# Reading a minibinder interface on a Serratia acetyltransferase

A tyrosine sits on one of the surface helices of a putative acetyltransferase from Serratia ficaria, offering a binder both an aromatic ring and a hydroxyl group. Around it lie leucines, alanines, polar amides and, farther off, several aspartates. This site was the target for a 64-residue minibinder built around two helices.

Target sequence: MNNSILFRQLDEDDADDFLAFRLSALQNAPEAFGMLYQEELARSRQDTANRLKNRLVVGAYQHDSLVGTVGFNQGETAKTRHKGYIWGLYVSDKHRGLGIGERLITELLARLDPQVVQITLSVVKENRSAISLYQRVGFTCYGEEPRALKNTDGYSDEVLMYRLI

Starting binder: SISPEELRARRRGARRKVIEAAERYREHVARTDGKSPADKAWFEENHPEMVRLLAEYDELNAMN

This is the structural model for those sequences.
């Protein structure tokens, strides 16, 4: 009962849930994302629904509330379909520290196209908890991207991480 | 105390308000280029309501 976090893939019928959750995430933790709040705000409901229809997005639900998400974009060409990247890992503030972020990653990995053998991601260098989470689930740092994101007060460097499957 | 059904309804309502506010923003931006002084003034006038709606959304989703 109190362990009832349900993990499932989101589809186009979840577009309103996903959009509202994404707007909350960008408002609460803007430094953690490459997308600006206003850019997501301008995205239509239909564009959001199309993203959910065509991409792998896993959501974590407590009862009827979306409390965490993670997305995956697979390469779309013959030479790149064996790989992809993780984006948008976020767990709502009050649900952190419960292992939901790690579960989102493992649930996403279980749902990948079987031909995927390489996964990459980037994460702001100062976000030590996210880096540690990714390391616990098998990711390895392979580089840094200086000035990867432009912010109001300057730039953020990112750590580049990968996992082979 | 709030029944599970009532809490679900309040969560749906809070989500709907966020979505409707976002749609008003999109409709404004679609009518204009989004960059004029008037467009920026419109955003500044309307953004605080979005912040309040998101805070209510977060609060209801944190209840269990």
């Amino acid at each position: 009962m109190n362990n009832s976090i349900l993990f499932r893939q989101l589809d186009e019928d979840d577009a309103d849930d996903f959009l509202a959750f994404r707007l909350s995430a960008l408002q609460n933790a803007p430094e953690a994302f490459g997308m600006l709040y206003q850019e997501e705000l301008a995205r239509s409901r239909q564009d959001t629904a199309n993203r959910l229809k065509n991409r792998l997005v896993v959501g974590a639900y407590q009862h009827d509330s979306l409390v965490g998400t993670v997305g995956f974009n697979q390469g779309e060409t013959a030479k790149t379909r064996h790989k992809g990247y993780i984006w948008g890992l976020y767990v709502s503030d009050k649900h952190r520290g419960l292992g939901i972020g790690e579960r989102l990653i493992t649930e996403l990995l279980a749902r990948l196209d079987p031909q995927v053998v390489q996964i990459t991601l980037s994460v702001v260098k100062e976000n030590r908890s996210a880096i540690s989470l990714y390391q616990r689930v098998g990711f390895t740092c392979y580089g840094e991207e200086p000035r990867a994101l432009k912010n109001t007060d300057g730039y953020s460097d990112e750590v580049l991480m990968y996992r082979l499957i | 105390s709030i029944s599970p059904e009532e809490l679900r309804a309040r969560r749906r309502g809070a989500r709907r308000k966020v979505i409707e506010a976002a749609e008003r923003y999109r409709e404004h931006v679609a009518r204009t280029d989004g960059k004029s002084p008037a467009d920026k003034a419109w955003f500044e006038e309307n953004h605080p309501e979005m912040v309040r709606l998101l805070a209510e959304y977060d609060e209801l989703n944190a209840m269990n």

All structures and binding outcomes here came from computational prediction, and none was measured.

The tyrosine is the target's Y37, and the starting binder met it with H47 and L54. The binder's first helix ran past the target's D64, D16, D17 and A20 toward L41 and A42, while its second returned along Q27, S24 and F21 toward S65. A script chose the changes, and each step was compared with the parent sequence, meaning the best design up to that point. Every change is in the binder.

## Step 1: R11→K + F43→L

This pair ranked worse than the starting binder. In the first helix, K11 preserved the arginine's hydrogen bond to the target's S65. In the second, the phenylalanine had rested against the target's Q38, whereas the smaller leucine met Q27 and Y37.

The binder also gained contacts from A38 to the target's Y37 and from D39 to its T152, while binder Y25 lost the target's A42. That suggests a shifted and less favorable fit, though neither change can be blamed alone. The parent sequence was retained.

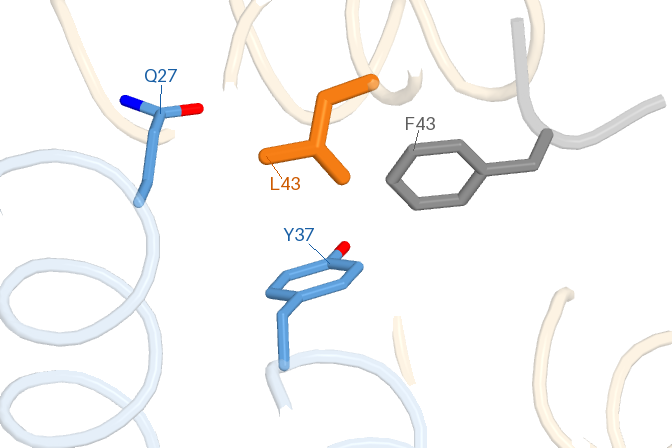
F43→L near the target's Q27 and Y37, with the old binder overlaid on the new pose, the old side chain gray, the new one orange and target residues blue. Each close-up shows one of several predicted models, with close polar atoms joined by dashes; a bond that most other predictions lack is treated as absent in the text.

## Step 2: N64→L

The modelled interface deteriorated. The binder's terminal asparagine had only grazed the target's Q62 and H63, and its leucine replacement made a backbone hydrogen bond to H63. Farther away, however, binder Y57 lost its packing against the target's F21 and S24 and its hydrogen bond to the F21 backbone. The gain at the tail may have come at the expense of the second helix's seating, and the change was dropped.

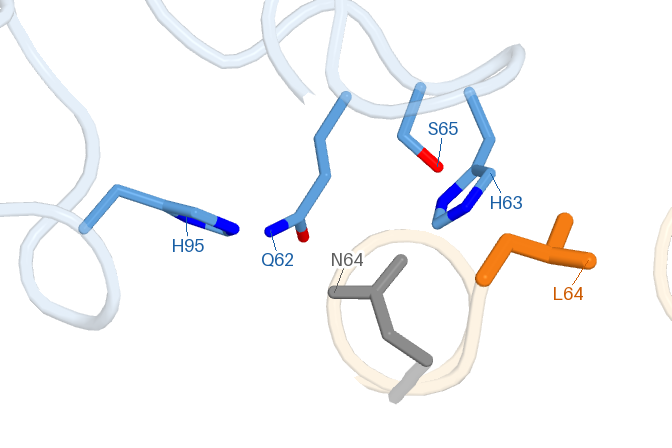
N64→L with the target's Q62, H63, S65 and H95.

## Step 3: F43→L + M50→I

The design ranked lower than the parent sequence. This time L43 stayed against the target's Q38, and I50, like the methionine, made only glancing contact with the target's Y37 and L41. Binder R26 lost its hydrogen bond to the backbone of target L41, but the contacts otherwise explain little. F43→L had now appeared in two unsuccessful pairs, which cast suspicion on it without isolating it. Neither change was kept.

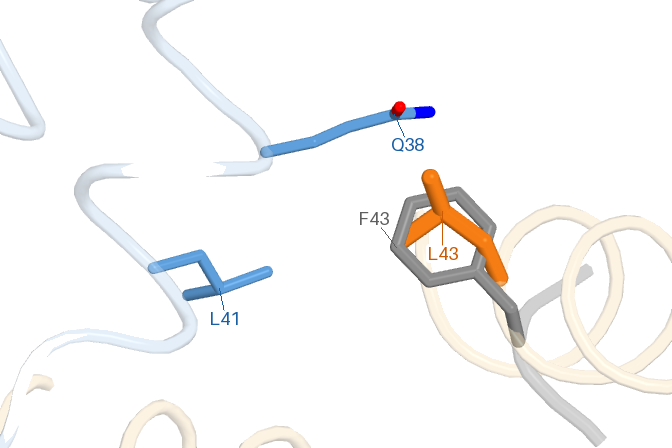
F43→L beside the target's Q38 and L41.

## Step 4: R15→I

This change was predicted to stabilize the complex. The arginine, in the first helix, had lain against the target's D16 and D17 and formed a salt bridge with D17. Isoleucine kept the D16 contact and reached the target's A20 instead.

The gain came despite losing that salt bridge and the hydrogen bond from binder R26 to the target's L41 backbone. A plausible reason is that an exposed ion pair competes with water, whereas a compact hydrocarbon side chain can cover alanine's methyl group with little flexibility to give up. I15 entered the parent sequence.

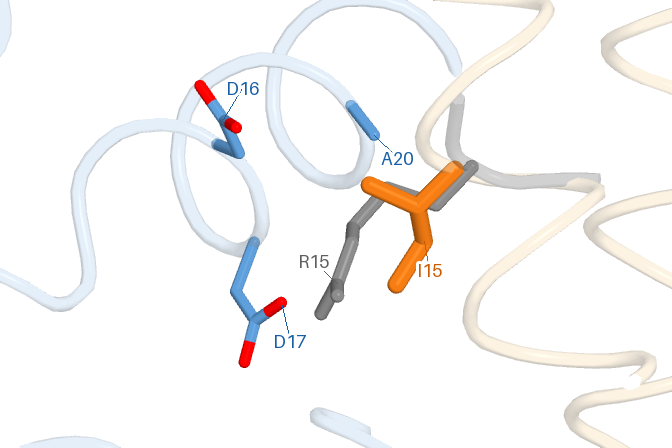
R15→I with the target's D16, D17 and A20.

## Step 5: P48→A + V51→T

The pair outperformed the parent sequence in silico. Valine at position 51 had only brushed the target's Q27. Threonine has nearly the same shape but carries a hydroxyl, and it formed a hydrogen bond with that glutamine.

Position 48, also in the second helix, had no lasting target contact before or after, although alanine generally suits a helix better than proline does. Elsewhere, binder R26 recovered its bond to the target's L41 backbone, M50 settled against target Y37, and F43 left target Q38. The T51 bond is an attractive explanation, but the credit cannot be divided. Both changes were carried forward.

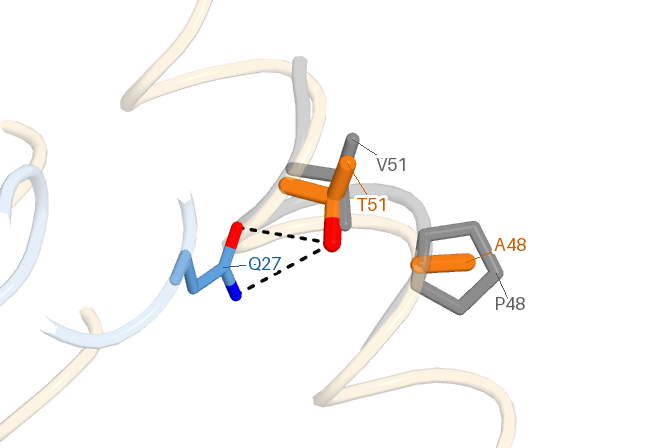
V51→T and P48→A, shown with the target's Q27.

## Step 6: I19→R + D58→N

These changes were predicted to destabilize the complex. I19 had fitted against the target's D16 and L19. Arginine formed a salt bridge with D16, but gave up the leucine contact and brought its positive charge close to the target's R45. Binder I15 also slid from the target's A20 to D17.

In the second helix, D58 had hydrogen-bonded to the target's S24 and N28, and asparagine held only S24. Charge repulsion, poorer packing and the missing bond could each have contributed. The parent sequence stood.

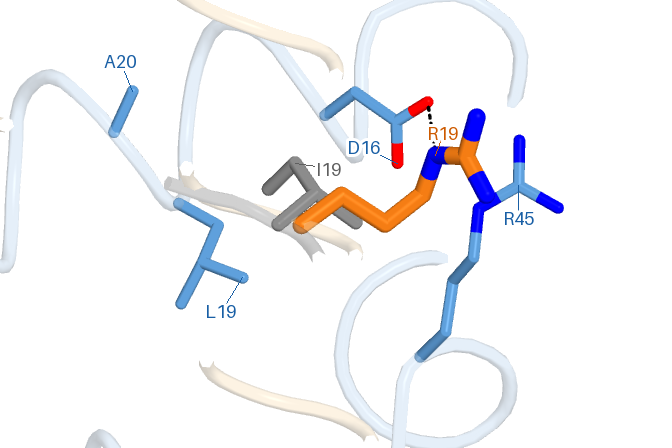
I19→R among the target's D16, L19, A20 and R45.

## Step 7: I19→T + D58→F

The modelled interface deteriorated sharply. The shorter T19 still touched the target's D16 but no longer reached L19. Phenylalanine, whose side chain cannot replace aspartate's hydrogen bonds, merely skimmed the target's S24, N28, S92 and D93. Placing a bulky nonpolar ring by this polar patch was probably costly, although the change at position 19 may have added to the loss. Both were discarded.

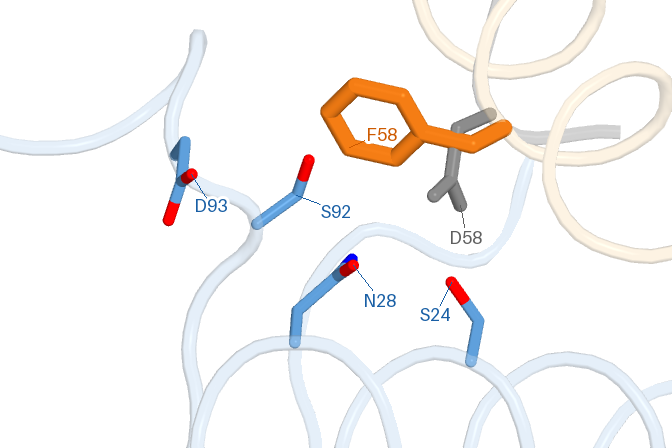
D58→F near the target's S24, N28, S92 and D93.

## Step 8: R11→K + N46→H

This combination ranked higher than the parent sequence. Lysine maintained the hydrogen bond to the target's S65, and histidine in the second helix stayed at the fringe of the target's L41, as asparagine had. The contacts do not explain the gain. Still, R11→K was evidently acceptable in this setting, which hints that F43→L was the liability in step 1. K11 and H46 joined the parent sequence.

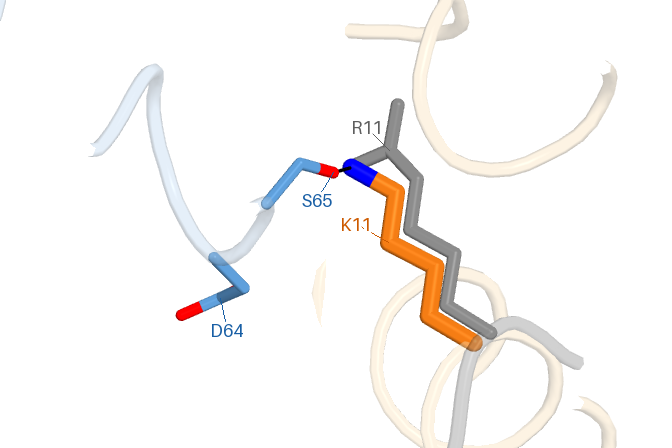
R11→K beside the target's D64 and S65.

## Step 9: R8→H + Y57→I

The ranking was essentially unchanged. H8 replaced the arginine's salt bridge to the target's D64 with a hydrogen bond, and binder K11 took over the ion pair.

Y57 had spanned the target's A20, F21 and S24 and bonded to the F21 backbone, while isoleucine scarcely reached A20. Binder I15 lost the target's A20 too, and D58 lost its bonds to target S24 and N28, although M50 gained target L23. The new contacts may have offset these losses, but the tie is not fully explained. The parent sequence stayed in place.

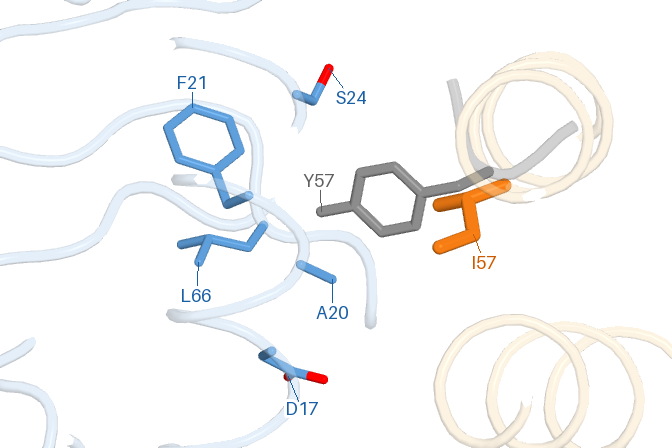
Y57→I with the target's D17, A20, F21, S24 and L66.

## Step 10: K11→H + L54→A

This design underperformed in silico. H11 leaned against the target's S65 without lysine's hydrogen bond. L54 had covered the target's L23, S24 and Q27 from the middle of the second helix, and alanine reached only S24.

Binder H47 also lost the target's Y37. New contacts from binder V18 to target L23 and from N64 to target S65 apparently did not compensate. An underfilled space at position 54 is a reasonable suspect, alongside the lost bond at 11, and neither change was adopted.

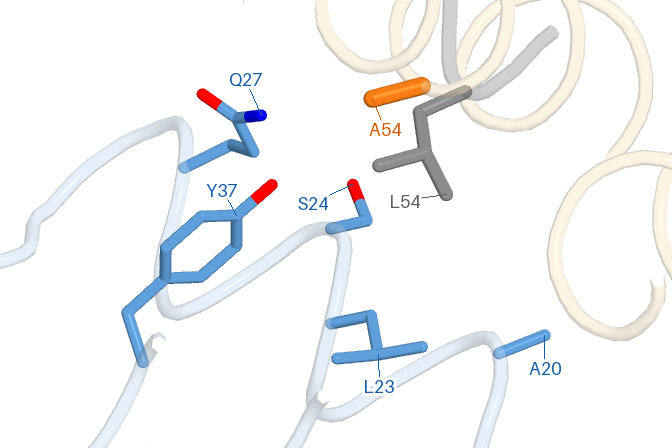
L54→A with the target's A20, L23, S24, Q27 and Y37.

## Step 11: Y25→L

On its own, this change was predicted to destabilize the complex. The tyrosine in the first helix had covered the target's L41 and A42, and leucine reached only L41. Binder R26 lost its bond to the target's L41 backbone and M50 came away from target Y37, though E23 gained a bond to the target's R45 backbone. The broad ring probably suited this nonpolar patch and helped position its neighbors. Y25 remained.

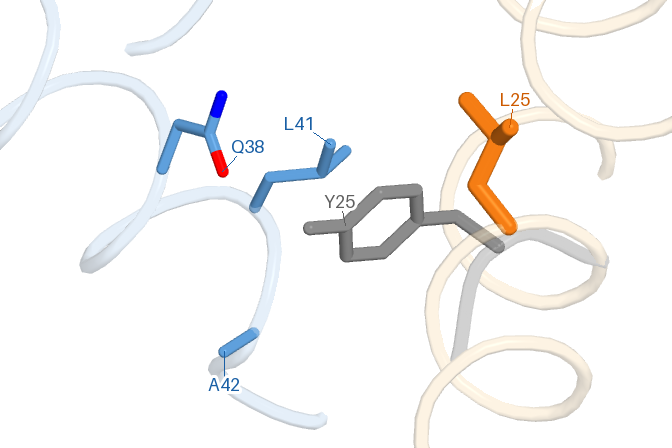
Y25→L beside the target's Q38, L41 and A42.

## Step 12: I15→K + T51→V

The pair ranked worse than the parent sequence. K15 formed a salt bridge with the target's D17 but abandoned D16 and A20, while V51 could not keep threonine's hydrogen bond to the target's Q27.

Binder R12, which by now paired with target D17 in the parent sequence, lost that salt bridge, so lysine seems only to have displaced an existing partner. Binder H47 also lost target Y37, and N61 lost a bond to the target's L66 backbone. Both changes were set aside.

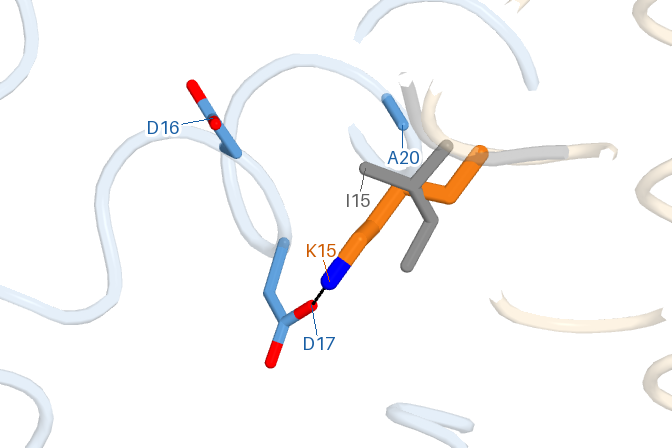
I15→K with the target's D16, D17 and A20.

## Step 13: I15→R + H46→F

The modelled interface deteriorated. F46 made fuller contact with the target's L41 than histidine had. The restored R15 touched the target's D16 and paired with D17, but left A20. As with lysine, binder R12 lost its salt bridge to target D17 and N61 lost its bond to the target's L66 backbone. Although F46 was not tested alone, the result agreed with steps 4 and 12 in favoring isoleucine at position 15. The parent sequence was kept.

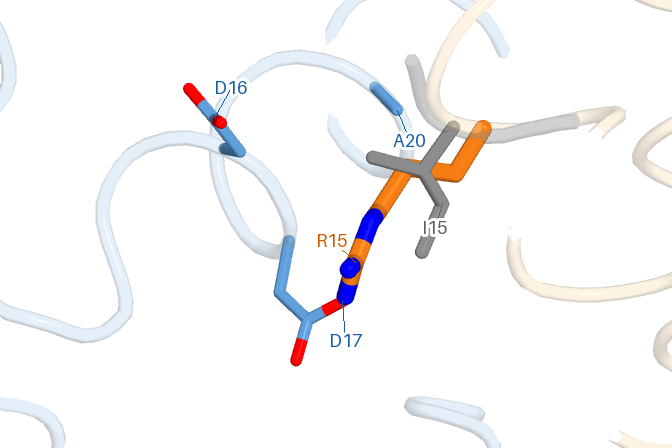
I15→R with the target's D16, D17 and A20.

## Step 14: V18→W + A62→W

This design ranked far lower. In the parent sequence, V18 sat against the target's A20 and A62 against its K94. With tryptophan at both positions, the prediction could not place the binder reliably, so no new contacts can be trusted. One or both rings may have been too large for the space between the proteins, and the pair was rejected.

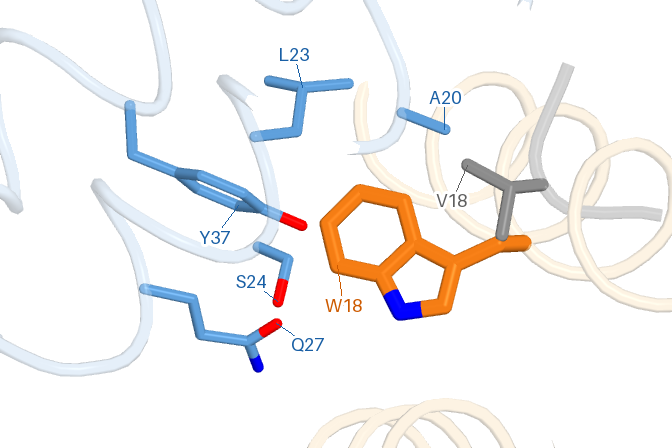
V18→W with the target's A20, L23, S24, Q27 and Y37.

## Step 15: I19→N + N64→T

The design ranked about level with the parent sequence. N19 lost the target's L19 but stayed against D16 and hydrogen-bonded to its backbone. At the tail, threonine exchanged asparagine's contact with the target's H63 for faint contacts with N3, Q62 and H63.

Binder I15 gained target D17, and N61 lost its bond to the target's L66 backbone. The new bond at position 19 may have made up for the lost packing, suggesting that this position need not be nonpolar. Neither change was carried forward.

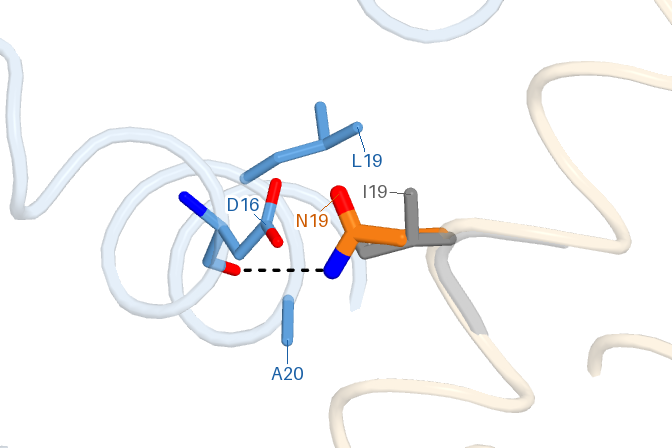
I19→N with the target's D16, L19 and A20.

## Step 16: Y25→I + Y57→V

These changes were predicted to destabilize the complex severely. I25 held the target's L41 but not A42, and V57 kept none of tyrosine's contacts with the target's A20, F21 and S24. Binder I15 and V18 both lost target A20, and R26 lost its bond to the target's L41 backbone.

Binder E23, F43 and H47 found new contacts with the target's R45 backbone, L41 and Y37, respectively. Even so, shrinking a ring on each helix seems to have unseated the center of the interface. Since Y57→I was tolerated in step 9, losing Y57 may not be the whole explanation. The parent sequence was retained.

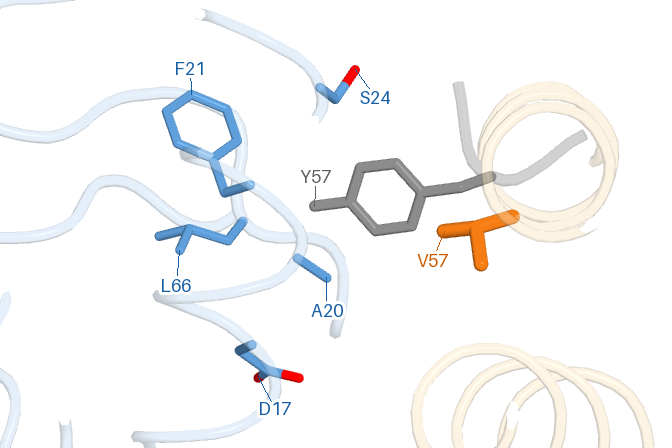
Y57→V with the target's D17, A20, F21, S24 and L66.

## What this target wants from a binder

The best design was the one from step 8, carrying R11→K + R15→I + N46→H + P48→A + V51→T. It ranked far better than the start, with a confidently predicted interface.

Final binder: SISPEELRARKRGAIRKVIEAAERYREHVARTDGKSPADKAWFEEHHAEMTRLLAEYDELNAMN

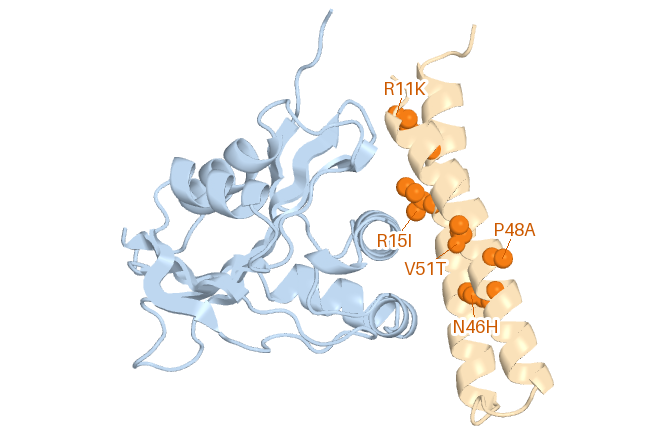
The final complex, with the target pale blue, the binder pale orange and the side chains that differ from the start as orange spheres.

The predictions favor a nonpolar center around the target's A20 and L23, supplied by binder I15, V18 and L54. They favor a broad ring at binder position 25 over the target's L41 and A42, with R26 bonding to the nearby target backbone. These preferences are clearest at positions 15 and 25, where single changes tested them. Binder H47 and M50 cover the target's Y37, and Y57 spans its A20, F21 and S24, although isoleucine at 57 tied in one pairing.

Around that center, the models favor well-matched polar groups: binder T51 for the target's Q27, D58 for its S24 and N28, K11 and N61 for its S65, and R8 and R12 for its D64 and D17. Binder position 19 accepted isoleucine or, in one pairing, a hydrogen-bonding asparagine.

The predictions argue against a positive charge at binder position 15, a smaller aliphatic residue at 25 and leucine at 64. With less certainty, because the changes came in pairs, they also disfavor arginine or threonine at 19, leucine at 43, alanine at 54, loss of the aspartate at 58, and tryptophans at the close contacts made by 18 and 62.